The target is small, acid-soluble spore protein I from Paenibacillaceae.

Target sequence: MNTIDLRQAIITRVKDKSNEELTDIIQDSIGSDERALPGLGVLFEMIWQDSSASDQSRMVNSLHQHLHTDSGAPESGLGHS

Starting antibody Fv: VH: QVQLQESGPGLVAPSQSLSITCTVSGFLRRLSFINWVRQPPGKGLEWLGMIYSSGSTYYNSALKSRLSISKDNSKSQVFLKMNSLHTDDTARYYCARESFFTGLYWGQGTTVTVSS VL: DIVLTQSPASLSASVGETVTITCRASGNVYADLAWYQQKQGKSPQLLVYYAEILDDGVPSRFSGSGSGTQYSLKINSLQPDDFGSYYCQHDGGSPTTFGGGTKLEIK

This is the structural model for those sequences.
């Protein structure tokens, strides 16, 4: 299986979902089975590609802040980042 | 481990309604992606519908007019209701939790017989 | 909607044989195809997802393959515990579609 098929499979699964349903998919996948990580990666890739430069910078700043907190509670809903 | 257990009426008369409860136990952060699938005796699997944590539902289009899926988050329960039963609705009814990026993990199933 | 056609509908084989079961999709499913095993009187259990990835605990004598519209499940060196029914499945975001099943019987 190649990464092009995985991207298309995830796009097909999610293309018609509402914001609430997409939120459910993301939230149920965070901190769950590690086999969800490639799928979450595809979702993040799509979000990144559709974001402005300022939104991308804000996402990177949020990631950097998370990585530098002592309270980085592993179960805070951000998963294993 | 997340576990699913179906409970239903066993025997139901034609034209009546079927109600089955799926009780979810173990560690599950949200009551989401619960699917209903049935299997008539000696036959294959037929997907009936599913529910998201948000309450959004999807149904098998051939059966949609007779089906209702709902949940009670406080009891960790998902409910299947099917109206206007026929004898060919006799089947084993399963609830199954979808791991969105892998597949379905099934309960034990409960048999419902539709007969006079 | 995607329609999955399994073949054969049934087959008989002996312990130690190798068998192949096929699943044809009515359109490209991008390897998003799962296989389930159902032993007599039991619930279905996930064997394979994304066409070729074995679920945890599945013996390596099972293997999935395929792309596009054509998929296969191969069982090497059949064991007594392998007899039962097998189903392919595709979930294109809803509705979920199952193949019609393949019954594998002891010869």
């Amino acid at each position: 299986m190649n990464t092009i098929d995985l991207r298309q499979a995830i796009i097909t699964r999610v293309k018609d979902k509402s914001n609430e349903e997409l939120t459910d998919i993301i939230q149920d996948s965070i901190g769950s089975d590690e086999r969800a990580l490639p799928g979450l990666g595809v979702l993040f890739e799509m979000i990144w590609q559709d974001s402005s430069a300022s939104d991308q910078s804000r996402m990177v700043n949020s990631l950097h802040q998370h990585l530098h907190t002592d309270s980085g509670a592993p179960e805070s809903g951000l998963g294993h980042s | 481990q997340v576990q699913l257990q179906e409970s239903g009426p066993g025997l139901v008369a034609p034209s009546q309604s079927l109600s089955i409860t799926c009780t979810v136990s173990g560690f599950l952060r949200r009551l989401s992606f619960i699917n209903w699938v049935r299997q008539p005796p000696g036959k294959g699997l037929e997907w009936l519908g599913m529910i998201y944590s948000s309450g959004s539902t999807y149904y098998n289009s051939a059966l949609k007019s007779r089906l209702s899926i709902s949940k009670d988050n406080s009891k960790s329960q998902v409910f299947l209701k099917m109206n206007s039963l026929h004898t060919d609705d006799t089947a084993r009814y399963y609830c199954a939790r979808e791991s969105f990026f892998t597949g379905l993990y099934w309960g034990q199933g409960t048999t419902v017989t539709v007969s006079s | 909607d995607i329609v999955l056609t399994q073949s054969p509908a049934s087959l008989s084989a002996s312990v130690g044989e190798t068998v192949t079961i096929t699943c044809r999709a009515s359109g490209n499913v991008y390897a998003d195809l799962a296989w389930y095993q159902q032993k007599q009187g039991k619930s279905p259990q996930l064997l394979v997802y994304y066409a070729e990835i074995l679920d945890d605990g599945v013996p390596s004598r099972f293997s999935g393959s395929g792309s596009g519209t054509q998929y296969s499940l191969k069982i090497n060196s059949l064991q007594p515990d392998d007899f039962g029914s097998y189903y392919c499945q595709h979930d294109g975001g809803s509705p979920t579609t199952f193949g019609g099943g393949t019954k594998l019987e002891i010869k």

Every structure and binding effect described here is computed, and none is measured.

Step 1 is H:R30T + L:A31P. (H: and L: mark the binder's heavy and light chains, each numbered sequentially; unprefixed residues belong to the target.) H:R30, in CDR-H1, hydrogen-bonds to Q27 and lies against it, while L:A31 touches M1. The pair is a predicted regression from the starting design, which remains the running best. H:T30 only grazes D28, and L:P31 moves against A9 and T12. Threonine probably lacks the reach to replace arginine, though the proline may share the blame.

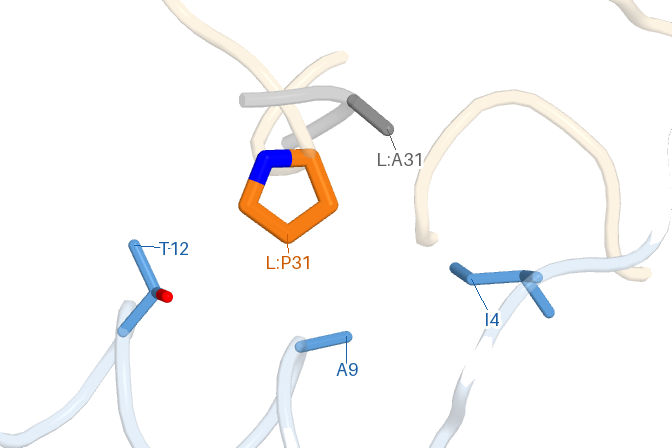
L:A31P near I4, A9 and T12, with the old binder overlaid on the new pose, the old side chain gray, the new one orange and target residues blue. In every panel, a dashed line is a polar contact in that particular model; the discussion ignores those that don't recur across predictions.

Step 2 is H:Y58N + L:G93S. H:Y58, in CDR-H2, rests on E21 and hydrogen-bonds to it; the backbone of L:G93 bonds to K17. My guess, from the model, is that the pair weakens binding. Neither new residue keeps a steady contact. H:Y52 picks up a hydrogen bond to E21, but that apparently does not make up for the losses.

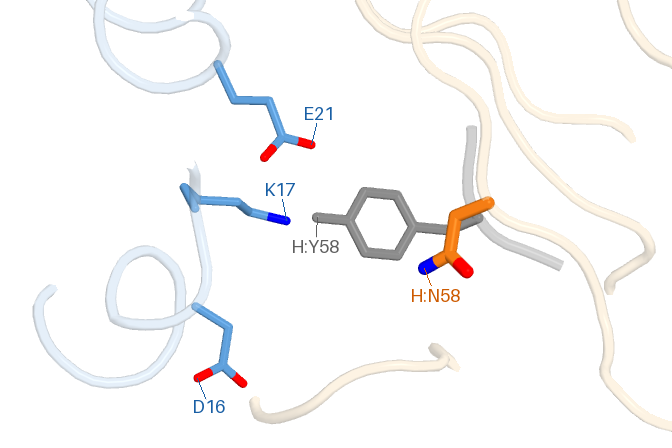
H:Y58N with target residues D16, K17 and E21.

Step 3 alters the binder by H:F33V + L:Y30A. H:F33 lies across D24, I25 and D28, and L:Y30 against Q8 and A9. The predicted grip tightens, and both substitutions enter the running best. The smaller residues hardly reach the target, but H:R30 gains a salt bridge to D28 and H:S53 a hydrogen bond to it. Removing a ring from beside these aspartates may let polar partners approach, although the two substitutions are not tested apart.

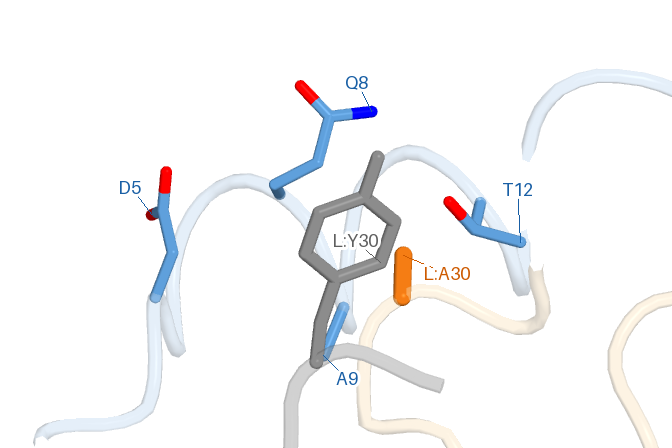
L:Y30A with target residues D5, Q8, A9 and T12.

Step 4 is L:Y49I + L:S94K. The framework residue L:Y49 brushes R35, and L:S94 has no lasting contact. Owing to this pair, the modelled complex weakens. L:I49 loses touch with the target, L:K94 merely skims D16, and H:S53 no longer rests against D24. These small shifts do not clearly explain the result.

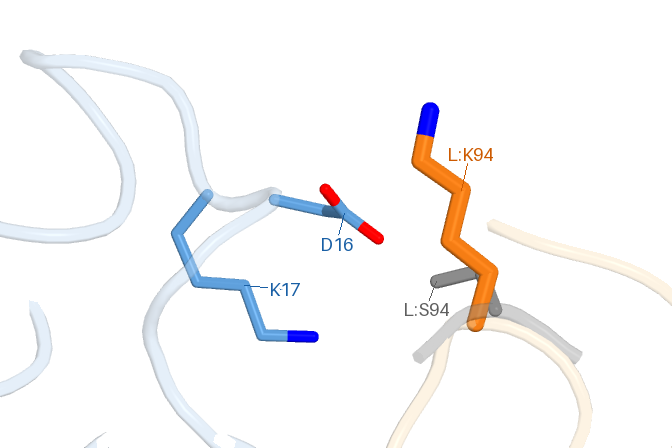
L:S94K with target residues D16 and K17.

Step 5 is H:S53N + H:Y105F. H:S53 sits against D24 and hydrogen-bonds to D28, while H:Y105 hydrogen-bonds to R35. Versus the running best, the variant is predicted to bind worse. H:N53 has only a backbone bond to D24, and H:F105, lacking the hydroxyl, just brushes R35. Either lost side-chain hydrogen bond could account for the decline.

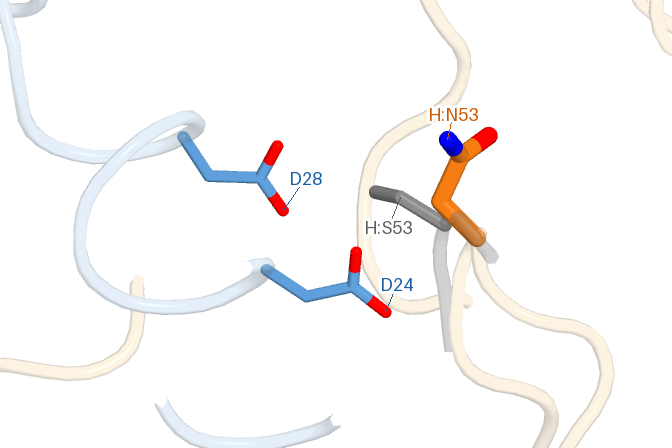
H:S53N with target residues D24 and D28.

Step 6 is H:R29I + H:Y58P + L:G93N. H:R29 lightly touches G31, H:Y58 holds E21, and L:G93 now has no steady partner. The substitutions greatly reduce predicted affinity. H:I29 makes no stable contact, while H:P58 and L:N93 only graze E21 and D16, respectively. Neighbouring H:R30 also lets go of D24 and Q27. Proline cannot donate a hydrogen bond to E21, and the damage seems to extend across both CDR-H1 and CDR-H2.

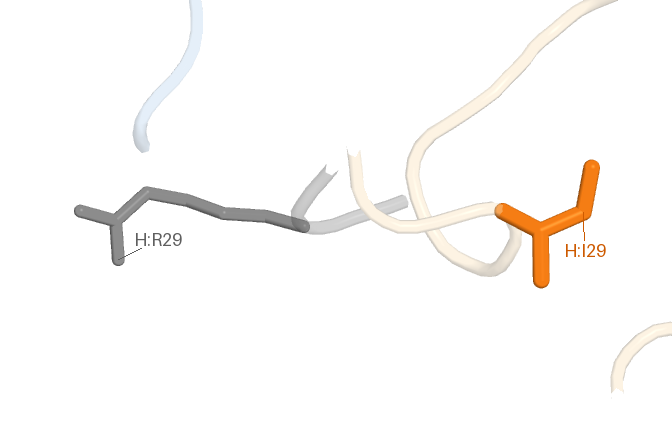
H:R29I, with the old binder overlaid on the new pose and no target residue near enough to draw.

Step 7 is H:R30N + H:Y58K. H:R30 forms salt bridges with D24 and D28 and a hydrogen bond with Q27; H:Y58 bonds to E21. The computed result is a regression from the running best. H:K58 makes a salt bridge with E21, but H:N30 scarcely reaches D28. The likelier cost is the arginine, whose long, charged side chain can serve several groups on this acidic helix at once.

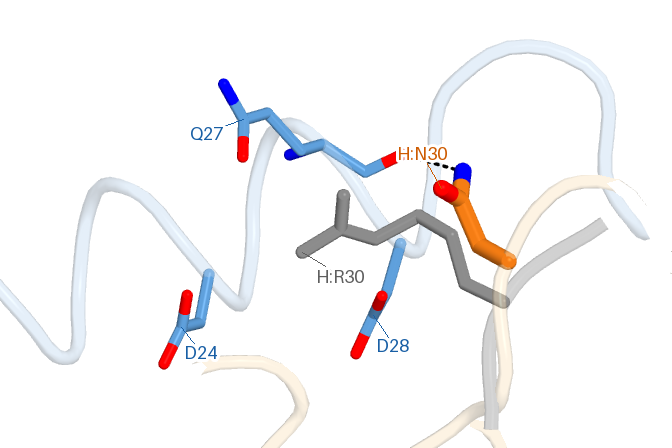
H:R30N with target residues D24, Q27 and D28.

Step 8 is H:Y52F + H:Y58K + L:D32T. H:Y52 hydrogen-bonds to K17 and lies on E21 and D24, H:Y58 bonds to E21, and L:D32 pairs with R13. I expect from the model that this strengthens binding, and all three join the running best. H:F52 spreads over K17, E21, D24 and I25, H:K58 pairs with E21, and L:T32 nestles against A9, T12 and R13. H:E98 regains its salt bridge to R13, and H:S56 its bond to E21. Closer nonpolar contact with the charges still paired is a plausible explanation, but no single substitution can take the credit.

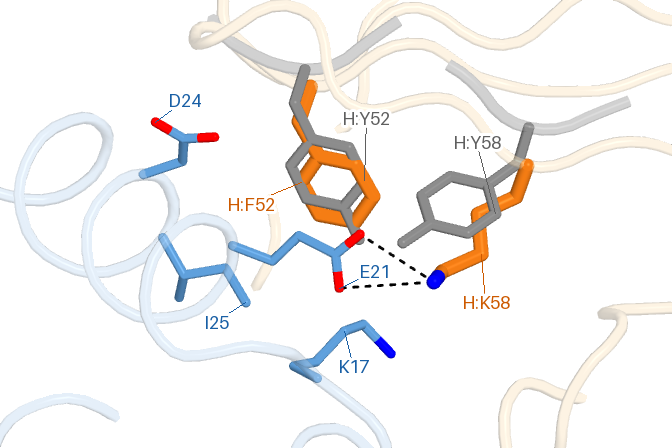
H:Y52F + H:Y58K with target residues K17, E21, D24 and I25.

Step 9 brings in H:S53G + H:K58D. H:S53 contacts D24 and D28, and H:K58 pairs with E21. The modelled grip loosens. H:G53 offers only a backbone bond to D24, and H:D58 has no steady contact. Glycine removes the hydroxyl that served D28, while aspartate is probably repelled by E21.

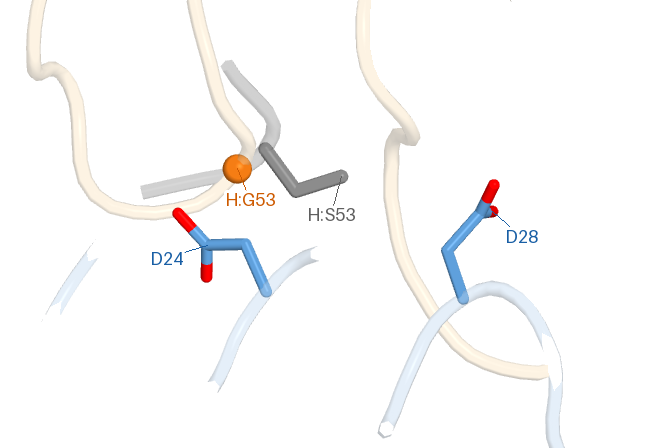
H:S53G with target residues D24 and D28.

Step 10 is H:F52Y + L:D91P. H:F52 covers K17, E21, D24 and I25, while L:D91, in CDR-L3, forms a salt bridge with R13. With this pair, the predicted complex weakens sharply. H:Y52 keeps only E21 and D24, H:S56 releases E21, and L:P91 touches R13 without balancing its charge. Earlier running bests tolerate tyrosine at H:52, so I suspect the loss of the acid, or strain from proline, matters more.

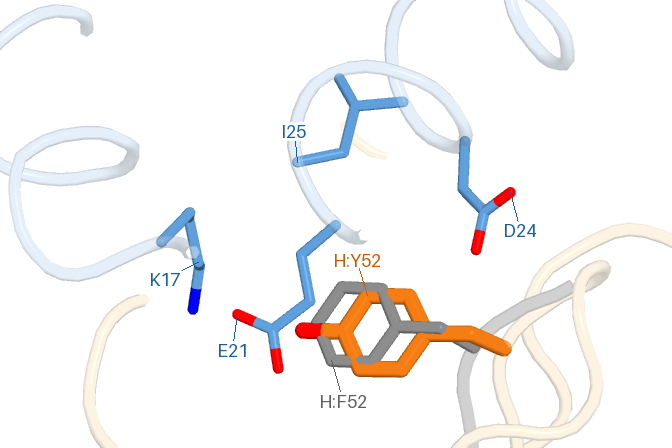
H:F52Y with target residues K17, E21, D24 and I25.

Step 11 is L:E52R + L:D56P, both in CDR-L2. L:E52 hydrogen-bonds to T3 and touches I4; L:D56 pairs with R35. Versus the running best, the variant is predicted to bind about equally well, and it is not kept. L:R52 skims M1 and D5, and L:P56 still leans on R35. The lost bonds seem dispensable, perhaps because the target's N-terminus is flexible and L:D55 also pairs with R35.

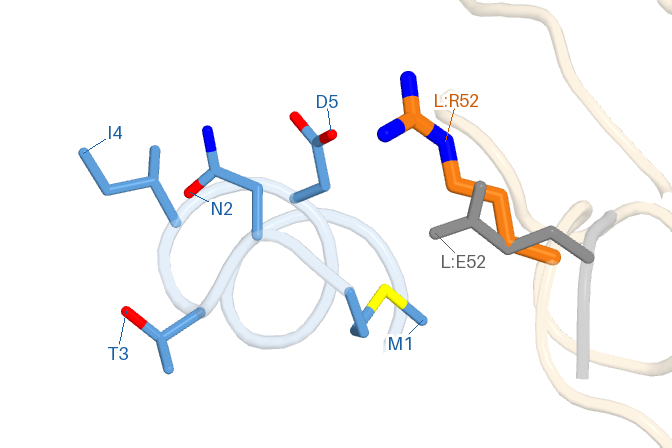
L:E52R with target residues M1 through D5.

Step 12 is H:F100L + L:Y49F + L:Y50E. H:F100, in CDR-H3, lies against R13, V14 and I25, with a backbone bond to R13. L:Y49 brushes R35, and L:Y50 covers I4, L6, A9, I10 and R13, also hydrogen-bonding to the last. The substitutions severely reduce predicted affinity. The model finds no reliable placement for the binder, so new contacts cannot be read. Putting a charge in place of L:Y50, against a largely hydrophobic patch, is a plausible cause, though unproven.

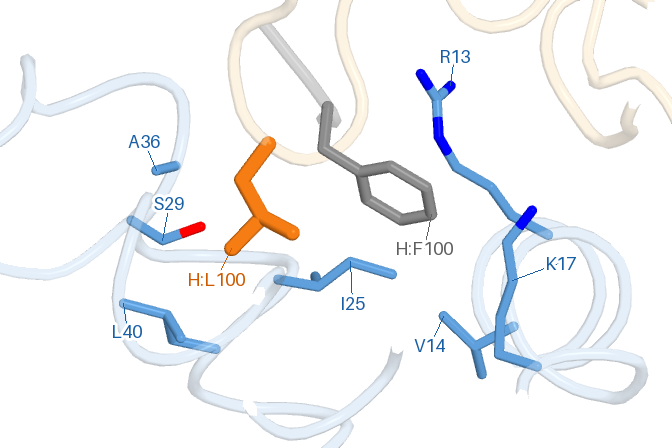
H:F100L with target residues including R13, V14 and I25.

Step 13 is H:F52L + H:S53T + H:F100G. H:F52 spans K17, E21, D24 and I25, H:S53 bonds to D28, and H:F100 contacts R13, V14 and I25. This is a large predicted regression from the running best. H:L52 retreats to E20 and E21, H:T53 bonds to D24 instead of D28, and H:G100 has only glancing contacts. The backbones of H:F101 and H:T102 now bond to R13. Losing two rings around I25 together probably strips away too much nonpolar contact.

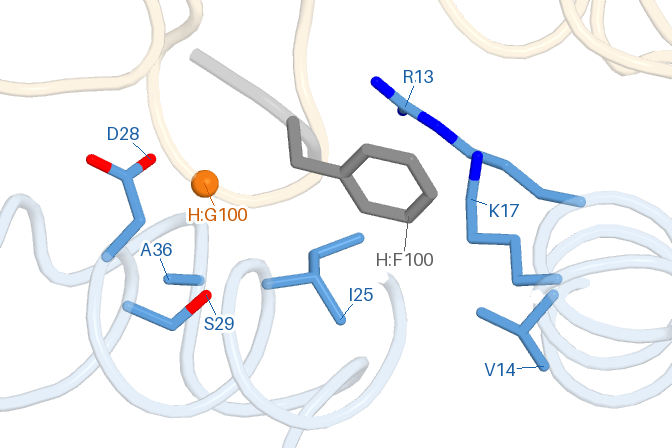
H:F100G with target residues including R13, V14, I25, D28 and S29.

Step 14 is H:R29V + H:S53H. H:R29 hydrogen-bonds to the backbone of I30, and H:S53 sits by D24 and D28. My reading of the prediction is that binding weakens greatly. No trustworthy pose emerges, so any reason is tentative. Valine cannot supply arginine's side-chain hydrogen bond, and histidine may be too bulky for the serine's place.

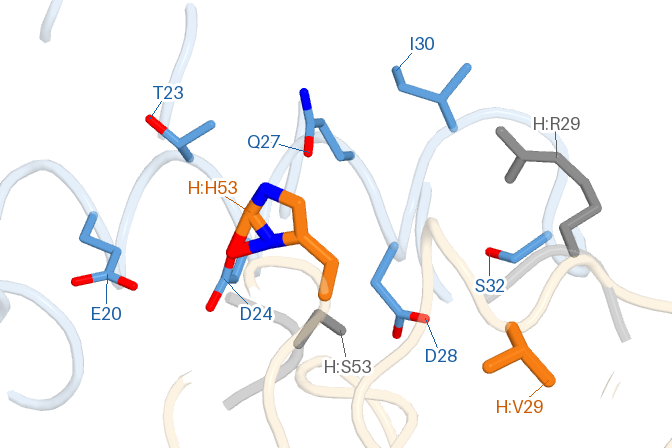
H:S53H + H:R29V with target residues including D24, Q27, D28 and I30.

Step 15 changes the binder by H:F100P + L:A30P + L:G92T. H:F100 contacts R13, V14 and I25, L:A30 rests on T12, and L:G92 brushes it. The predicted grip stays about as it was, and the running best is unchanged. H:P100 shifts to D28 and S29, both new light-chain residues lie against T12, and the backbones of H:F101 and H:T102 bond to R13. A ring like phenylalanine's is thus not indispensable at H:100 in this combination, which suggests that the accompanying substitutions contribute to the losses in steps 12 and 13.

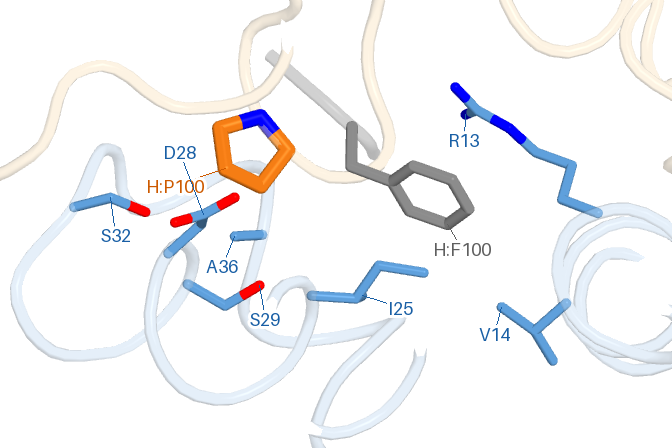
H:F100P with target residues including R13, I25, D28 and S29.

Step 16 is H:E98V + L:I53L + L:D55V. H:E98 pairs with R13, L:I53 grazes I4, and L:D55 pairs with R35. Owing to these substitutions, the modelled complex weakens markedly. The pose shifts: H:V98 just reaches D28, L:L53 has no steady contact, and L:V55 lies against R35. H:R29 and H:R30 lose their hold on I30 and D28, respectively. Taking an acidic partner from each of these target arginines probably unseats the binder.

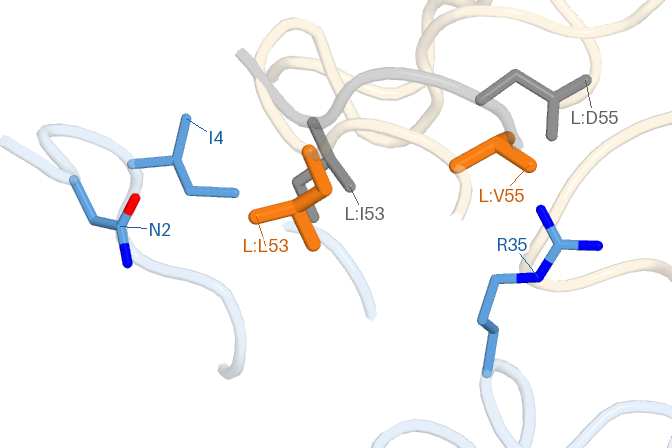
L:D55V + L:I53L with target residues N2, I4 and R35.

Step 17 is H:R30L + H:S54Y. H:R30 engages D24, Q27 and D28, while H:S54 touches E20 and hydrogen-bonds to D24. Versus the running best, the variant is predicted to bind far worse. H:L30 makes no lasting contact. H:Y54 lies on D24 and Q27 and bonds to Q27, but a neutral ring seems a poor replacement for the arginine's salt bridges.

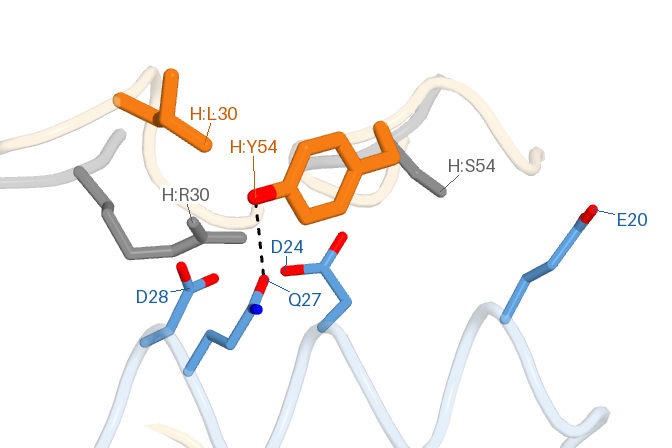
H:S54Y + H:R30L with target residues E20, D24, Q27 and D28.

The best design overall comes from step 8 and carries H:F33V + H:Y52F + H:Y58K + L:Y30A + L:D32T. It is predicted to bind better than the start, with moderate confidence in the modelled interface.

Final sequence: VH: QVQLQESGPGLVAPSQSLSITCTVSGFLRRLSVINWVRQPPGKGLEWLGMIFSSGSTKYNSALKSRLSISKDNSKSQVFLKMNSLHTDDTARYYCARESFFTGLYWGQGTTVTVSS VL: DIVLTQSPASLSASVGETVTITCRASGNVAATLAWYQQKQGKSPQLLVYYAEILDDGVPSRFSGSGSGTQYSLKINSLQPDDFGSYYCQHDGGSPTTFGGGTKLEIK

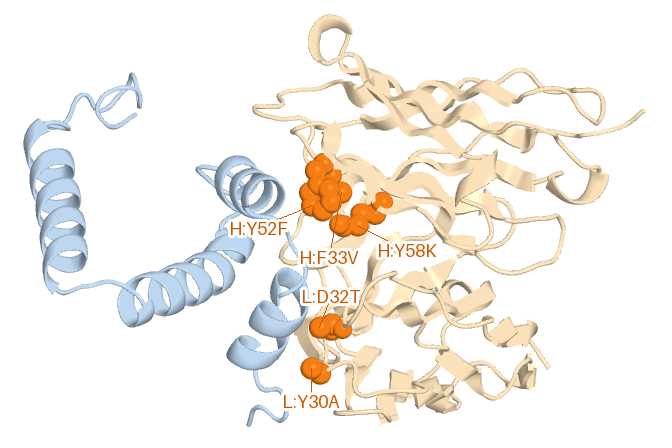
The final complex, with the target pale blue, the binder pale orange and the side chains that differ from the start as orange spheres.

The predictions favor a binder that matches this target's charges around a nonpolar centre, although every step combines substitutions, so individual preferences remain inferences. The acidic helix bearing E21, D24 and D28 suits positive charges and small hydrogen-bond donors: arginine at H:30, lysine at H:58, and serine at H:53, H:54 and H:56. H:R29 adds a bond to the backbone of I30. Every variant replacing H:R29, H:R30 or H:S53 fares worse. The target's R13 and R35 call for acids, supplied by H:E98 and L:D91 for R13 and by L:D55 for R35; those at L:32 and L:56 appear expendable.

The nonpolar contact comes from H:F52 beside I25, L:Y50 over I4, L6, A9 and I10, and H:F101, never varied, against I10, I25, A36, L40 and L43. H:100 accepts phenylalanine or, in one combination, proline, and small residues suit H:33 and L:30. The predictions argue against an acid facing E21, a charge at L:50, added bulk at H:53, and nonpolar replacements for the residues that pair with D24, D28 and R13.